# Fitting a nanobody to a glutaredoxin-like protein

How does a binder grip a helix whose acidic side chains sit among greasy ones? Carboxylates need polar partners to replace the water they lose, while leucines and aromatic rings need close nonpolar cover. A glutaredoxin-like protein from Trichosporonaceae poses both problems at once.

Target sequence: MPPRVPISRLPRLTLFTGGPECGLCEVSRELRNADHANFQVALDYLDLVYETHPFDLELFNIRDPPKEADPMEANKWKRMYQYDIPVLHLEGKEVQRNKINTPELKKILEDWQAQRREEQQASK

Starting nanobody: EVQLVESGGGQVETGGSLRLSCQASGSNTNFNGMAWFRQRPGKEREFVATITWRMGLATYGSSVKGRFTISRDNAKSTVYLQMNSLKPEDTAVYYCYAKTFSSESWGQGTQVTVSS

Nothing here is measured: all structures and outcomes come from a model that predicts structure. Numbering runs sequentially along each chain, without an antibody scheme. Each candidate makes swaps in the nanobody and is compared with the baseline, the best design so far.

## The loops around the acidic helix

What comes of arginine in place of Gly33 and proline in place of Phe101? Computed binding goes up, and this candidate becomes the baseline. Where glycine made no steady contact, CDR1's Arg33 hydrogen-bonds to the target's Gln40 and forms a salt bridge with Asp44. In CDR3, proline gives up phenylalanine's packing against target Asp44, Tyr45 and Leu48. The new charge pair may outweigh that loss, but the pose shifts and neither swap is isolated.

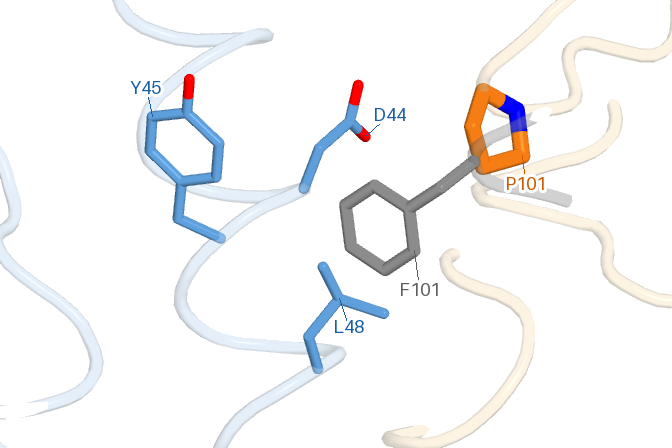
Proline in place of Phe101 near Asp44, Tyr45 and Leu48, with the old side chain gray, the new one orange and target residues blue. In every panel, a dashed line is a polar contact in that particular model; the text goes by what most predictions agree on, which may be fewer bonds.

What about arginine in place of Trp53 and phenylalanine in place of Leu57, both in CDR2? Computed binding is about level, so the baseline stays. Arginine, like tryptophan, only grazes the target's Asp47. Phenylalanine keeps target Leu59 and trades Leu43 for the target's own Leu57, plausibly an even exchange.

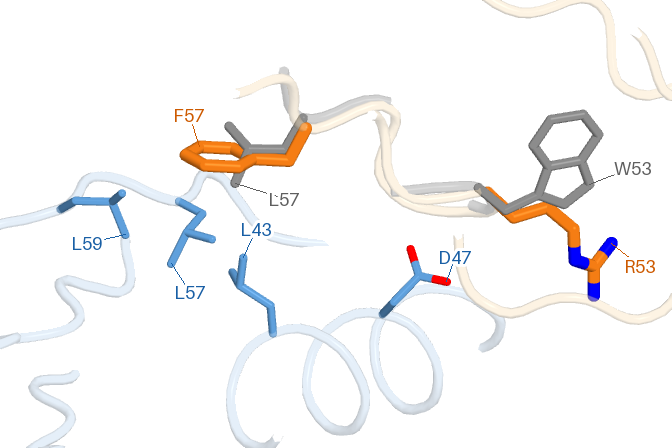
Arginine in place of Trp53 and phenylalanine in place of Leu57, with target Leu43, Asp47, Leu57 and Leu59.

How does isoleucine in place of Thr52 fare? It is far inferior by the score. Both side chains lie against the target's Leu43 and Asp47, but only threonine can hydrogen-bond to the aspartate. The pose shifts and two neighbouring contacts disappear, suggesting that a larger, wholly nonpolar group fits poorly here.

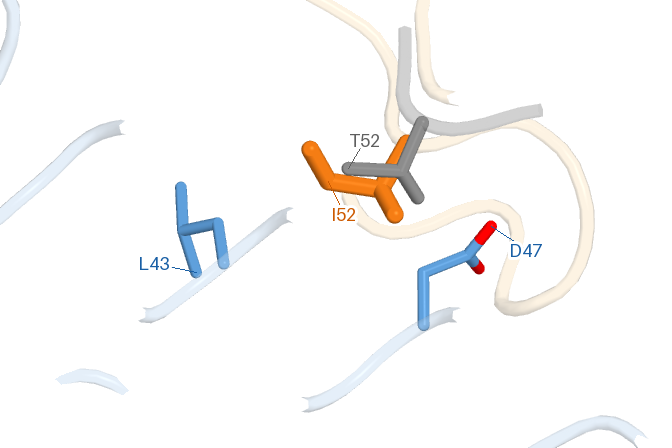
Isoleucine in place of Thr52, beside target Leu43 and Asp47.

What follows from glycine in place of Arg33, phenylalanine in place of Pro101 and glycine in place of Glu104? This candidate is predicted to bind worse. It essentially restores the start, since position 104 makes no steady contact either way. Phe101 regains its packing, apparently too little to replace Arg33's bonds to target Gln40 and Asp44.

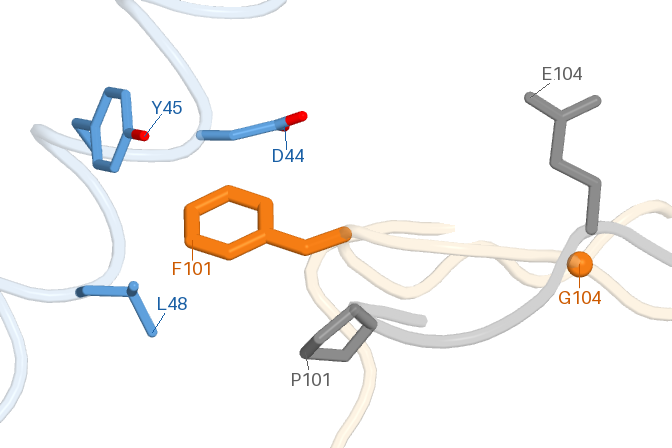
Phenylalanine in place of Pro101 and glycine in place of Glu104, with target Asp44, Tyr45 and Leu48.

Does isoleucine in place of Thr50 matter? Computed binding hardly changes, and the baseline stays. Either residue at this CDR2 position merely brushes the target's Gln40, so its chemistry seems to count for little in this setting.

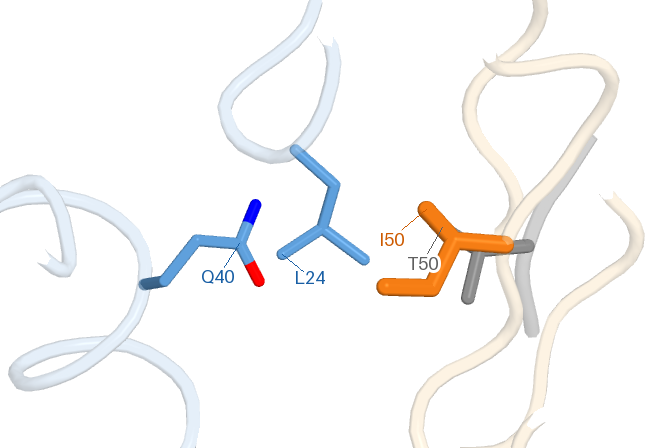
Isoleucine in place of Thr50, near target Leu24 and Gln40.

What of serine in place of Asn32, tyrosine in place of Arg54 and asparagine in place of Lys99? Computed binding goes down. Positions 32 and 99 both let go of the target's Asp44. Tyr54 keeps the backbone hydrogen bond to target Asp47 and hydrogen-bonds to Glu51, but cannot reproduce arginine's salt bridges to them. Removing two positive charges from an acidic interface is a likely cause, though the swaps cannot be separated.

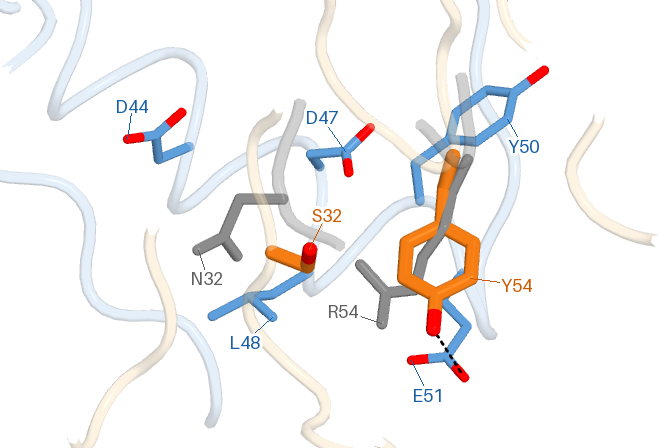
Serine in place of Asn32 and tyrosine in place of Arg54, with target Asp44, Asp47, Leu48 and Glu51.

## CDR2 and the partners of Gln40 and Asp44

What does tyrosine in place of Thr59 do? The candidate is superior by the score and becomes the baseline. Threonine rested on the target's Glu21. In a shifted pose, tyrosine covers target Pro20, Phe39 and Leu43 and hydrogen-bonds to Gln40. A broad ring with a polar tip appears to suit this mixed surface.

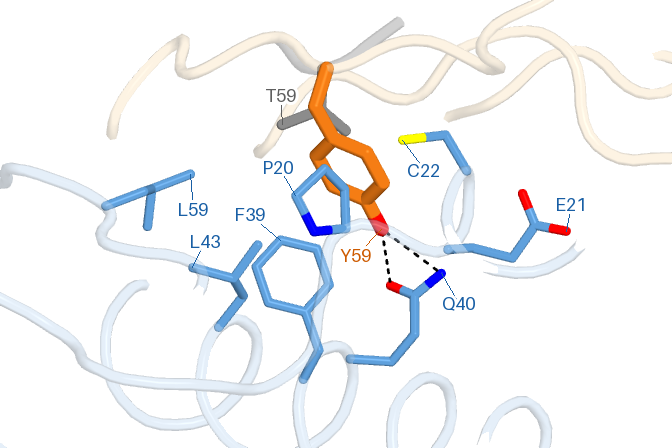
Tyrosine in place of Thr59, among target Pro20, Glu21, Phe39, Gln40 and Leu43.

How do serine in place of Arg33 and leucine in place of Met55 fare? Computed binding drops sharply. Serine offers the target's Asp44 a hydrogen bond instead of a salt bridge and loses Gln40. Leucine retains target Asp47, Tyr50 and Phe55 but loses methionine's contacts with target Leu46 and Leu57. Either the missing charge or the thinner packing could be responsible.

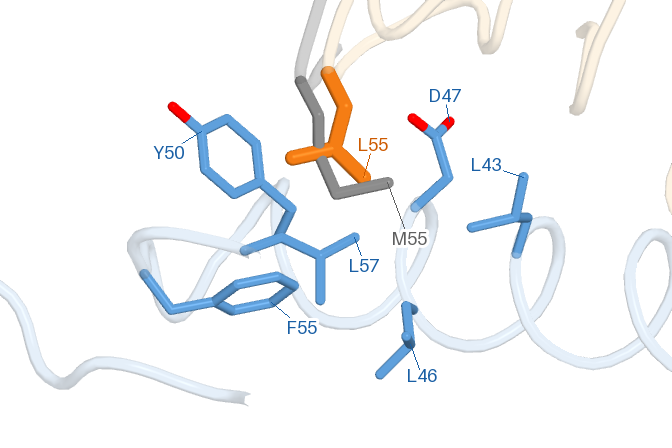
Leucine in place of Met55, with target Leu46, Asp47, Tyr50, Phe55 and Leu57.

What about threonine in place of Arg33 and alanine in place of Pro101? The pair is predicted to bind far worse. Short, neutral threonine only skims the target's Leu24, Gln40 and Asp44. Position 101 has no steady contact before or after, which points toward the lost arginine, although removing proline could also loosen CDR3.

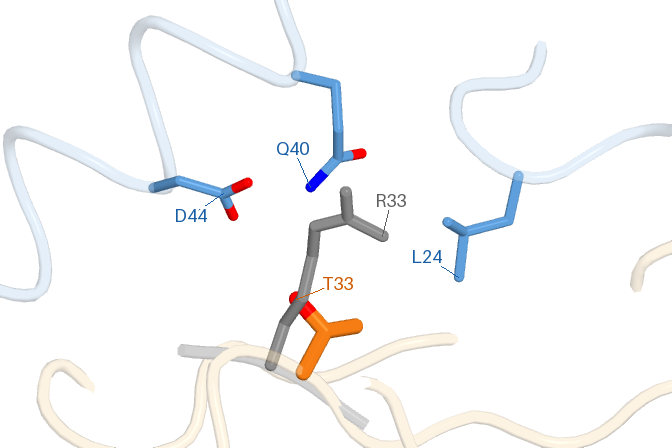
Threonine in place of Arg33, near target Leu24, Gln40 and Asp44.

What happens with arginine in place of Lys99? It is far inferior by the score. Lysine is only marginally in contact with the target's Asp44 in this baseline, whereas arginine forms a salt bridge there and hydrogen-bonds to Gln40. The pose moves and the nanobody's Tyr59 leaves target Leu43, but the contacts do not readily explain so large a fall.

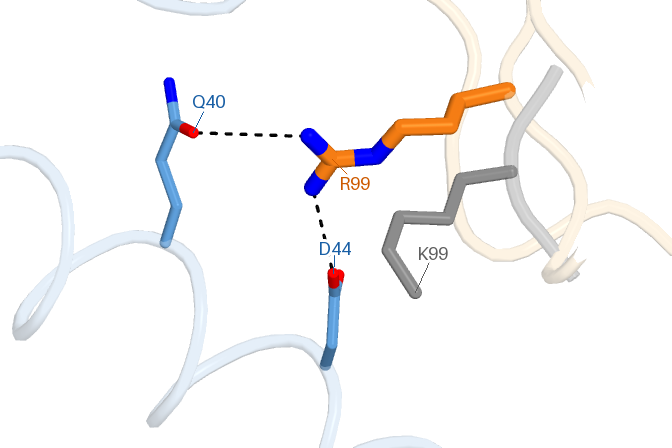
Arginine in place of Lys99, beside target Gln40 and Asp44.

Does isoleucine in place of the nanobody's Leu57 make a difference? Computed binding holds about steady, and the baseline stays. The side chain moves from target Leu59 to target Leu57 on the same strand. As with phenylalanine, one hydrophobic contact seems as good as another.

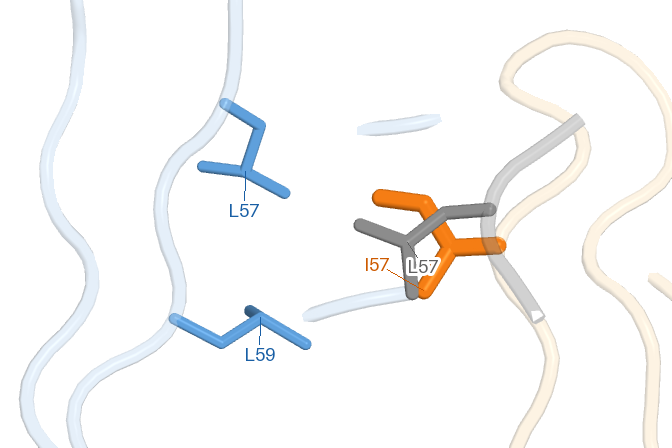
Isoleucine in place of the nanobody's Leu57, with target Leu57 and Leu59.

What comes of serine in place of Asn32, isoleucine in place of Met55 and arginine in place of Lys99? Computed binding goes up, and all three enter the baseline. Asparagine simply lay against the target's Asp44; serine hydrogen-bonds to it and also touches Asp47 and Leu48. Isoleucine keeps methionine's contacts except target Leu57. Arg99 bridges target Glu26 as well as Asp44, and the shifted pose brings the nanobody's Arg33 and Phe37 onto target Leu24. Arg99 did poorly alone, and Ser32 appeared in a losing candidate, so the gain probably depends on the combination.

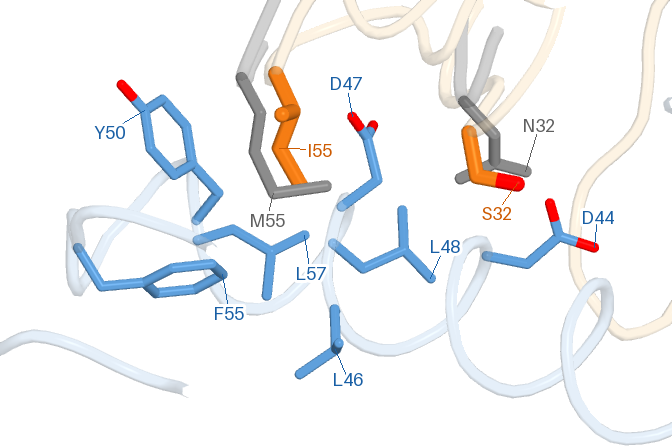
Serine in place of Asn32 and isoleucine in place of Met55, with target Asp44, Leu46, Asp47, Leu48, Tyr50 and Phe55.

## Around the target's Leu43, Leu48 and Leu24

How does serine in place of Thr52 compare? It is predicted to bind worse. Threonine now packs against the target's Leu43, while serine loses that contact and just grazes Asp47. Serine keeps the hydroxyl, so the missing methyl group probably matters.

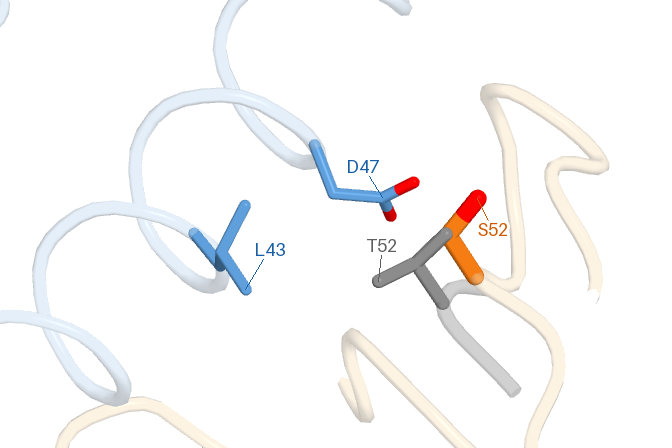
Serine in place of Thr52, near target Leu43 and Asp47.

And tyrosine in place of Thr52? Computed binding goes down. The ring keeps target Leu43 and adds Asp44, but the nanobody's Arg33 loses its hydrogen bonds to target Gln40. Taken with isoleucine and serine, this suggests a space closely matched to threonine.

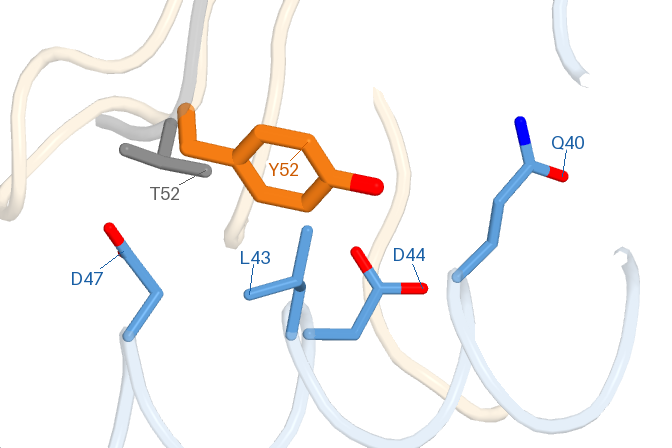
Tyrosine in place of Thr52, with target Gln40, Leu43, Asp44 and Asp47.

What does lysine in place of Phe31 do? The candidate is far inferior by the score. Phenylalanine lightly touches the target's Asp47 and Leu48, and lysine brushes only Asp47, forming no salt bridge. The pose shifts, with the nanobody's Ser32 and Phe37 losing packing. Such faint direct contacts explain little; the ring may instead support the shape of CDR1.

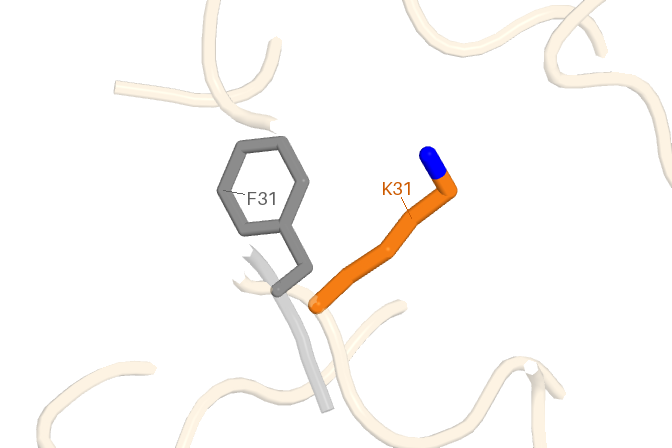
Lysine in place of Phe31, with no target residue close enough to be drawn.

How does isoleucine in place of Thr50 fare on this baseline? Computed binding goes down. Threonine now rests on the target's Leu24, whereas isoleucine makes no steady contact, and the nanobody's Arg33 also leaves that leucine. The swap was neutral earlier, probably because position 50 then had little contact to lose.

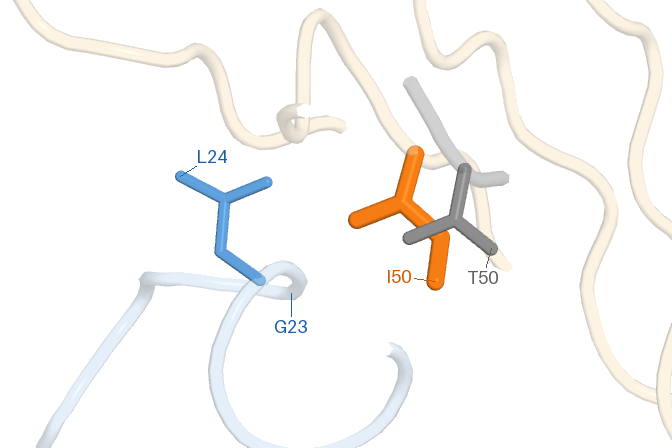
Isoleucine in place of Thr50, near target Gly23 and Leu24.

What about proline in place of Arg99? It is predicted to bind far worse. Both salt bridges, to the target's Glu26 and Asp44, vanish, and the nanobody's Ser32 loses its hydrogen bond to Asp44 as the pose shifts. Lost charge is a likely cause, and proline may also distort the base of CDR3.

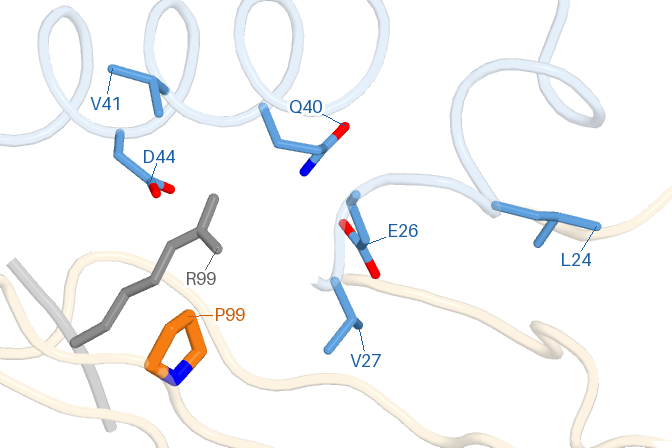
Proline in place of Arg99, with target Leu24, Glu26, Gln40 and Asp44.

## The interface as a whole

The best design carries Ser32, Arg33, Ile55, Tyr59, Arg99 and Pro101. It is far superior to the start by the score, and its interface is predicted with confidence.

Its sequence: EVQLVESGGGQVETGGSLRLSCQASGSNTNFSRMAWFRQRPGKEREFVATITWRIGLAYYGSSVKGRFTISRDNAKSTVYLQMNSLKPEDTAVYYCYARTPSSESWGQGTQVTVSS

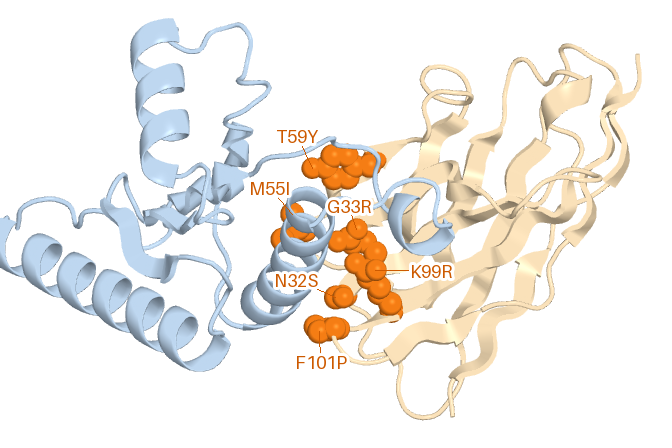
The final complex, with the target pale blue, the nanobody pale orange and side chains that differ from the start as orange spheres.

The predictions favor positive charges that reach the target's acids: Arg33 for Asp44 and neighbouring Gln40, Arg54 for Asp47 and Glu51, and Arg99 for Glu26 and Asp44. Arg99 helps only in a design that also has Ser32 and Ile55. A small hydroxyl at 32 adds a bond to Asp44, while the CDR2 backbone holds Asp47.

Around these pairs, they favor fitted nonpolar cover: Ile55 on target Leu46, Tyr50 and Phe55, Tyr59 on target Phe39, and Thr52 on target Leu43. The nanobody's Thr50, Phe37, Phe47 and Tyr97 surround target Leu24, and Pro101 ends up against target Asp44, Tyr45 and Leu48. Nanobody position 57 tolerates several hydrophobic side chains.

The predictions argue against short, neutral residues at 33, stripping charge from 54 and 99, resizing Thr52, and replacing Phe31 with lysine. They also warn against judging a swap by its new contacts alone, since an added salt bridge can accompany a shifted pose and weaker computed binding.